The binder, an antibody Fv, covered a stretch of helical surface and a neighbouring acidic loop on a DinB-like domain-containing protein from Deinococcus. Its light chain lay mainly across the helices, and its heavy chain met the loop.

Target sequence: MSEQERIVATALAQQLHTVVFEEDWFKGLLLHVQDVSAEHASRSNPGGTSSAAGQVGHVLYWLRLGQRWLKGEDVEGDQNDSFTTTHVNGAQWQALQAELQAEVESFQQAVVAIQDWDSRKLNTVLNQLTHLAYHAGSIIQILKATA

Starting design: VH: EVQLQESGPSLVKPSQTLSLTCSVTGDSVTRNSWSWIRKFPGNKLEYMGYIFRSGTARYHPSLKSRISITRDTSKNQYYLQLNSVTTEDTATYYCARKDGEYWGQGTSVTVSS VL: DIVLTQSPATLSVTPGDSVSLSCRASQSVSVALHWYQQKSHESPRLLIKYAELRMSGIPSRFSGSGSGTDFTLSINSVETEDFGMYFCQQSRHRLYTFGGGTKLEIK

All structures and outcomes here were computed predictions of binding, not measurements. Residues labelled heavy or light belong to the binder, numbered sequentially along each chain; all others belong to the target. The starting design was the first baseline.

## Design 1: heavy 52

Arginine in place of heavy Phe52 gave a large predicted loss. The phenylalanine, in CDR-H2, had rested against Glu22 and Glu23. A positive charge might seem suited to these acids, but the variant could not be placed reliably, leaving the cause unclear.

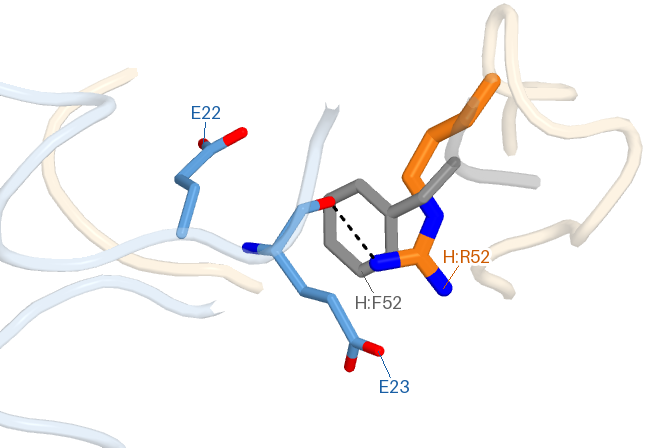
Arginine in place of heavy Phe52 near Glu22 and Glu23, with the old side chain gray, the new one orange and target residues blue. Throughout, dashed lines are the polar contacts of just the one model drawn; the discussion ignores those that don't recur across predictions.

## Design 2: heavy 53, light 53

With lysine in place of heavy Arg53 and phenylalanine in place of light Leu53, predicted affinity fell sharply. The arginine had formed a salt bridge with Asp24 and leaned on Trp25, while the leucine, in CDR-L2, had covered Ala9, Thr10 and Val112. No dependable pose emerged to show which edit mattered.

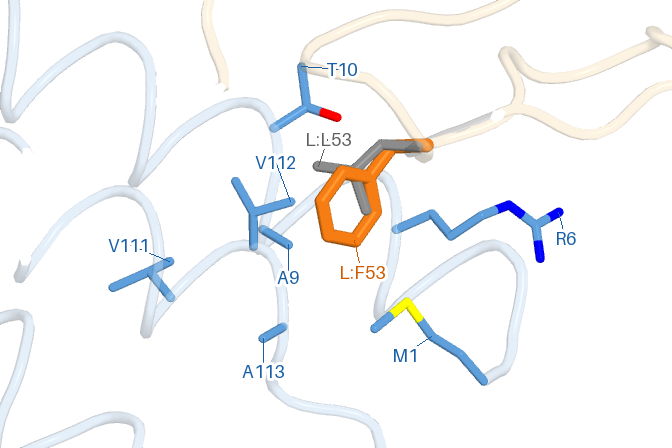
Phenylalanine in place of light Leu53, overlaid on the earlier pose near Ala9, Thr10 and Val112.

## Design 3: light 31 and 50

Leucines in place of light Val31 and light Tyr50 were computed to be strongly unfavorable. The valine had sat against Gln108 and Gln109, and the tyrosine had spanned Ala13, Gln14 and Val112. Leucine may have lacked the ring's broad surface, though the variant's position was uncertain.

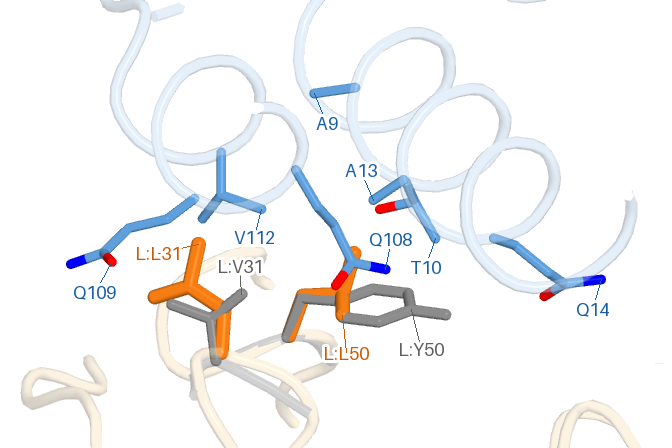
Leucines in place of light Val31 and Tyr50, overlaid on the earlier pose near Ala13, Gln14, Gln108, Gln109 and Val112.

## Design 4: heavy 53, light 53, 56 and 91

This design had asparagine in place of heavy Arg53, methionine in place of light Leu53, tyrosine in place of light Ser56 and asparagine in place of light Ser91. The modelled interaction got much weaker. Neutral asparagine could not keep the Asp24 salt bridge, and light Ser56 had hydrogen-bonded to Glu3, but the new contacts could not be established.

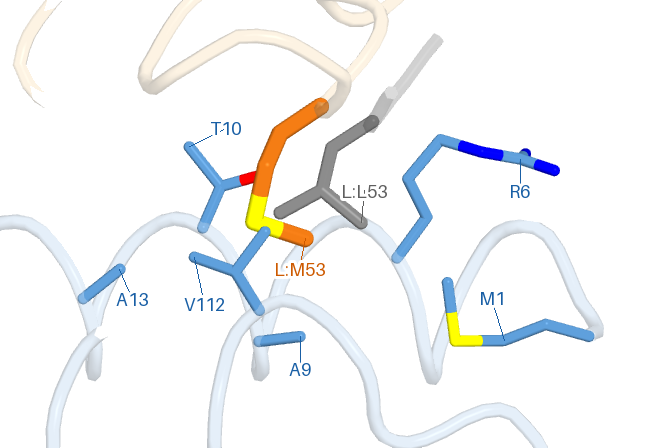
Methionine in place of light Leu53 near Ala9, Thr10 and Val112.

## Design 5: heavy 52, 53 and 99, light 54

Leucine in place of heavy Phe52, histidine in place of heavy Arg53, glutamate in place of heavy Asp99 and methionine in place of light Arg54 were together expected to hurt. The histidine kept Trp25 but traded the Asp24 salt bridge for a hydrogen bond. The leucine lost Glu22, and the methionine lost a backbone hydrogen bond with Arg6. These losses perhaps outweighed the glutamate's closer contact with Gln14.

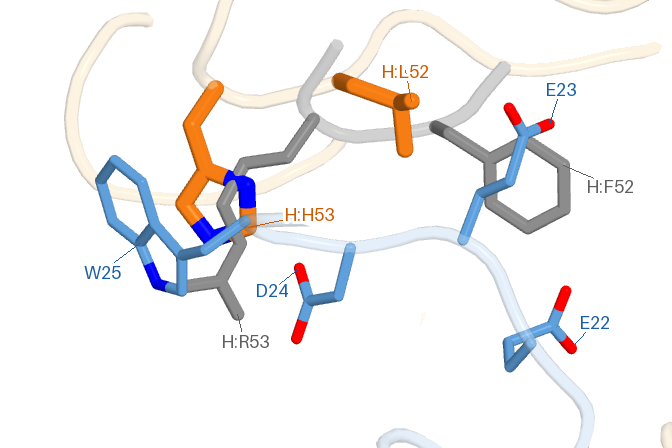
Histidine in place of heavy Arg53 and leucine in place of heavy Phe52 beside Glu22, Glu23, Asp24 and Trp25.

## Design 6: heavy 50

Threonine in place of heavy Tyr50 brought a predicted gain and became the baseline. The tyrosine had only grazed Glu22, and threonine made no lasting contact. Elsewhere, heavy Ser54 gained a backbone-to-backbone hydrogen bond with Asp24, and light Leu53 reached Met1. The benefit was probably indirect, perhaps from CDR-H2 settling differently.

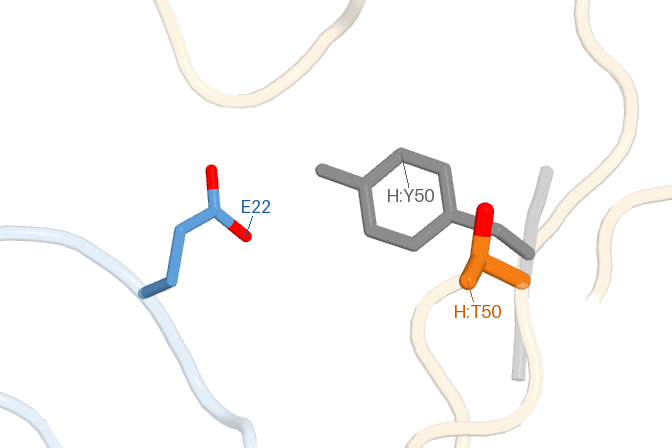
Threonine in place of heavy Tyr50 near Glu22.

## Design 7: light 50 and 56

Predicted affinity fell steeply with histidine in place of light Tyr50 and methionine in place of light Ser56. The smaller ring held Ala13 but let go of Gln14 and Val112, and light Lys49 lost its hydrogen bond to Gln14. Methionine lay against Glu3 and Ile7 without serine's hydrogen bond. Either edit could have been responsible.

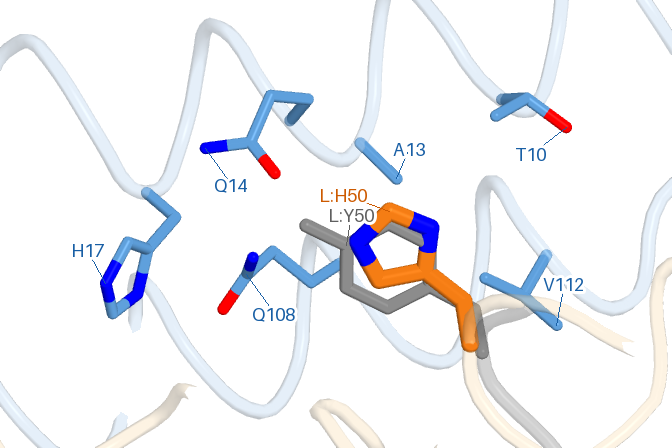
Histidine in place of light Tyr50 near Ala13, Gln14 and Val112.

## Design 8: light 50 and 53

Asparagine in place of light Tyr50 and valine in place of light Leu53 produced a large predicted loss. Both original residues had touched Val112 and small side chains on the adjacent helix. Shrinking both plausibly left that patch poorly covered, although no trustworthy pose confirmed it.

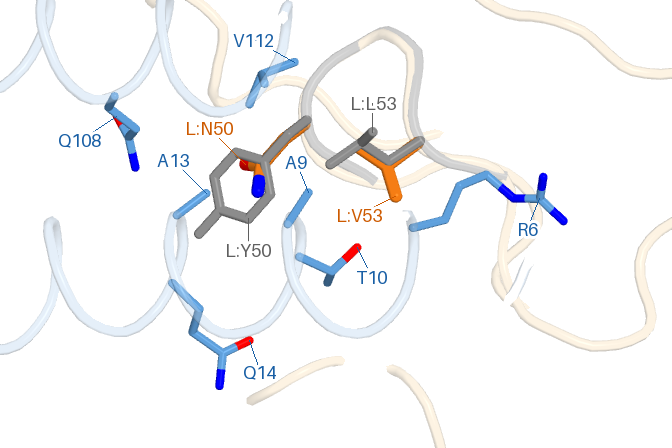
Asparagine in place of light Tyr50 and valine in place of light Leu53, overlaid on the earlier pose near Thr10, Ala13 and Val112.

## Design 9: light 56

Threonine in place of light Ser56 left predicted affinity about level and was not kept. Its hydroxyl preserved the hydrogen bond to Glu3, and the extra contact with that residue brought no evident benefit.

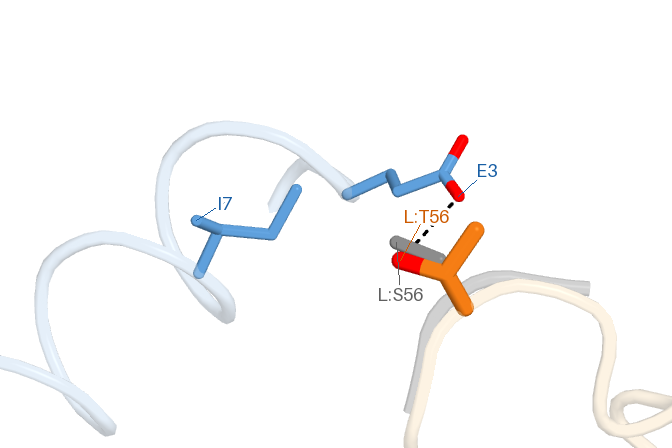
Threonine in place of light Ser56 near Glu3 and Ile7.

## Design 10: light 32 and 94

With asparagine in place of light Ala32 and glycine in place of light Arg94, the modelled interaction got much stronger, and both entered the baseline. Alanine had made no steady contact, whereas the asparagine amide, in CDR-L1, hydrogen-bonded to Gln108. The arginine had merely brushed Leu31 and Gln34. Glycine touched nothing consistently but may have freed CDR-L3, where light His93 now hydrogen-bonded to Gln101. The two contributions could not be separated.

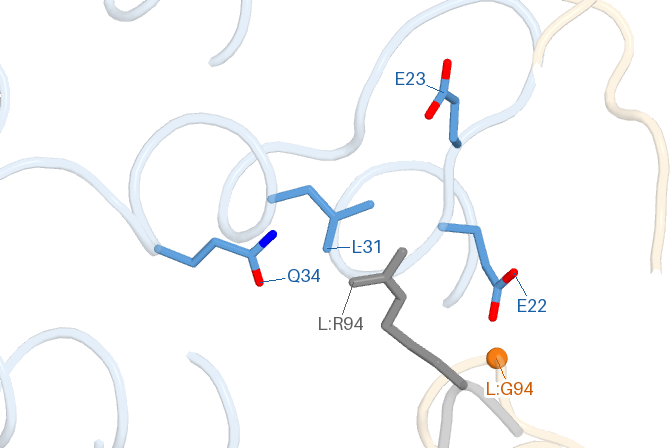
Glycine in place of light Arg94 near Leu31 and Gln34.

## Design 11: heavy 33, 53 and 56, light 94

The edits were proline in place of heavy Ser33, glutamate in place of heavy Arg53, aspartate in place of heavy Thr56 and arginine in place of light Gly94. They were expected to hurt badly. The new acids sat close to Asp24 and Glu23, replacing a salt bridge and a hydrogen bond with likely repulsion. Proline gave up serine's hydrogen bond to Asp24, while the arginine rested on Leu31.

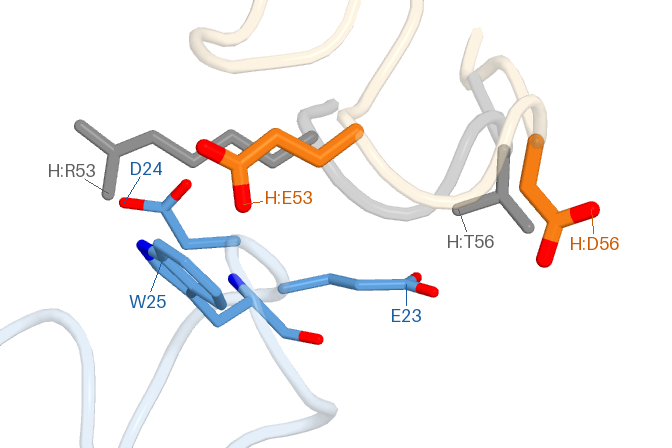
Glutamate in place of heavy Arg53 and aspartate in place of heavy Thr56 beside Glu23, Asp24 and Trp25.

## Design 12: light 93

Glycine in place of light His93 was computed to be roughly neutral, and the baseline stood. The histidine's hydrogen bond and packing with Gln101 disappeared, while light Ser67 gained a hydrogen bond to Gln109. The Gln101 contact therefore seemed dispensable.

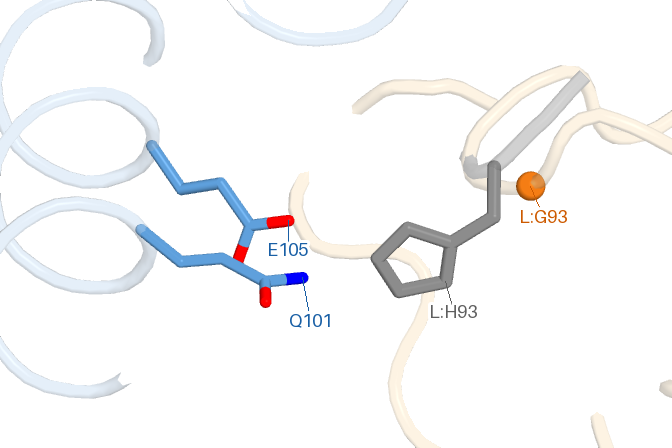
Glycine in place of light His93 near Gln101 and Glu105.

## Design 13: light 53 and 96

A large predicted loss followed valine in place of light Leu53 and lysine in place of light Tyr96. The shorter valine kept Val112 and met Arg6 but left Ala9 and Thr10, and light Glu52 slipped off Val112. Lysine, like the tyrosine in this baseline, hardly reached Glu22, so its charge apparently offered little compensation.

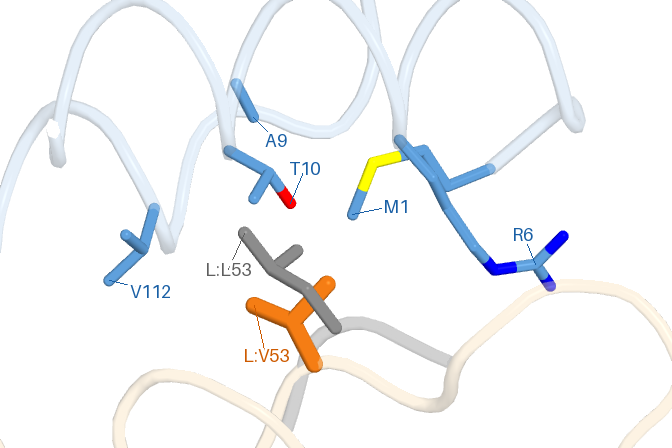
Valine in place of light Leu53 near Arg6, Ala9, Thr10 and Val112.

## Design 14: light 56 and 91

Asparagine in place of light Ser56 and tyrosine in place of light Ser91 were computed to be unfavorable. Asparagine kept the Glu3 hydrogen bond, and tyrosine kept the backbone hydrogen bond to His17 while adding contact with it. The contacts did not explain the decline.

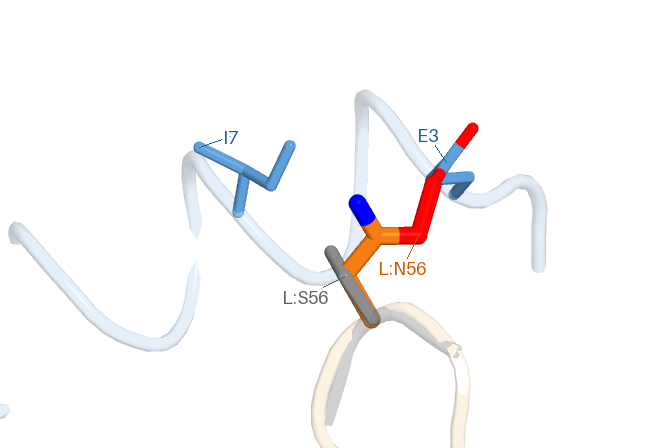
Asparagine in place of light Ser56 near Glu3 and Ile7.

## Design 15: heavy 50, 52 and 56, light 93

Here tyrosine stood in place of heavy Thr50, alanine in place of heavy Phe52, glycine in place of heavy Thr56 and glycine in place of light His93. Predicted affinity rose, and all four were carried forward. The restored tyrosine hydrogen-bonded to Glu22 and the Glu23 backbone, alanine fitted against Glu23 and Asp24, and heavy Arg58 reached Leu31 and the Phe21 backbone. The glycines gave up hydrogen bonds to Glu23 and Gln101. Smaller neighbours may have made room for a tyrosine that had been better removed in design 6.

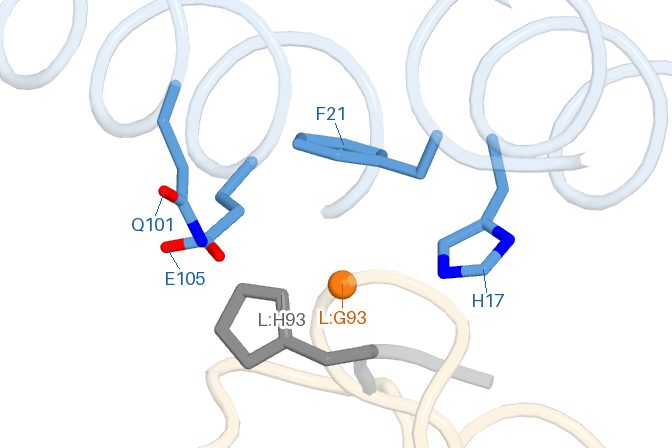
Glycine in place of light His93 near His17, Phe21, Gln101 and Glu105.

## Design 16: light 30, 31, 53 and 91

The light chain took arginine in place of Ser30, tyrosine in place of Val31, phenylalanine in place of Leu53 and histidine in place of Ser91. The modelled interaction got far weaker. The larger side chains found new contacts, including Gln109, Val112 and Arg6, but lost Gln108, Ala9 and a hydrogen bond to the Glu105 backbone. Heavy Tyr50 and heavy Arg58 also lost their bonds to Glu22, suggesting that the added bulk shifted the whole Fv.

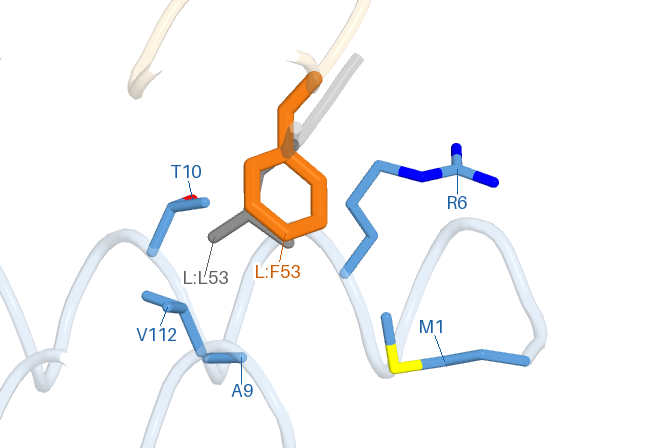
Phenylalanine in place of light Leu53 near Arg6, Ala9, Thr10 and Val112.

## What the predictions favored

Design 15 was the best overall, with a large predicted gain over the start and a confidently modelled interface. It differed by heavy Ala52 and Gly56 and light Asn32, Gly93 and Gly94.

Final design: VH: EVQLQESGPSLVKPSQTLSLTCSVTGDSVTRNSWSWIRKFPGNKLEYMGYIARSGGARYHPSLKSRISITRDTSKNQYYLQLNSVTTEDTATYYCARKDGEYWGQGTSVTVSS VL: DIVLTQSPATLSVTPGDSVSLSCRASQSVSVNLHWYQQKSHESPRLLIKYAELRMSGIPSRFSGSGSGTDFTLSINSVETEDFGMYFCQQSRGGLYTFGGGTKLEIK

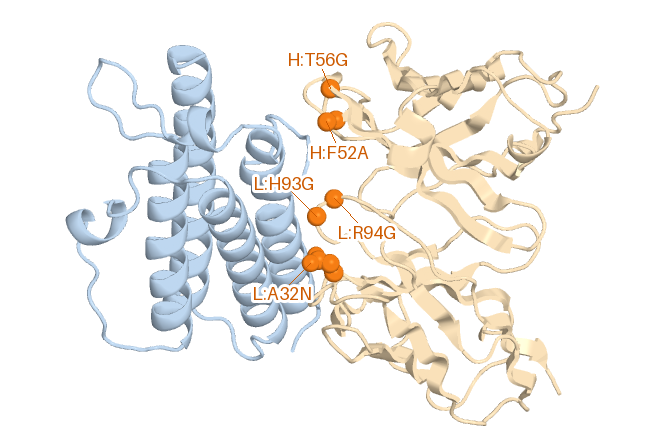
The final complex, with the target pale blue, the binder pale orange and side chains that differ from the start as orange spheres.

At the acidic loop, the predictions favored positive charges and hydrogen-bond donors: heavy Arg53 for Asp24 and Trp25, heavy Arg58 and Lys98 for Glu22, and hydroxyls at heavy 33, 50 and 54. Heavy Tyr50 did best alongside small residues at heavy 52 and 56.

On the helices, they favored light Tyr50 and Leu53 covering Ala9, Thr10, Ala13, Gln14 and Val112, a small hydroxyl at light 56 for Glu3, and light Asn32 for Gln108, paired with glycine at light 94. Light His93 appeared optional.

The changes to avoid were arginine at heavy 52, acids facing Glu23 and Asp24, and added bulk at several helix-facing positions at once. Every design replacing heavy Arg53, light Tyr50 or light Leu53 was also predicted to bind more weakly, though none of those edits was tried alone.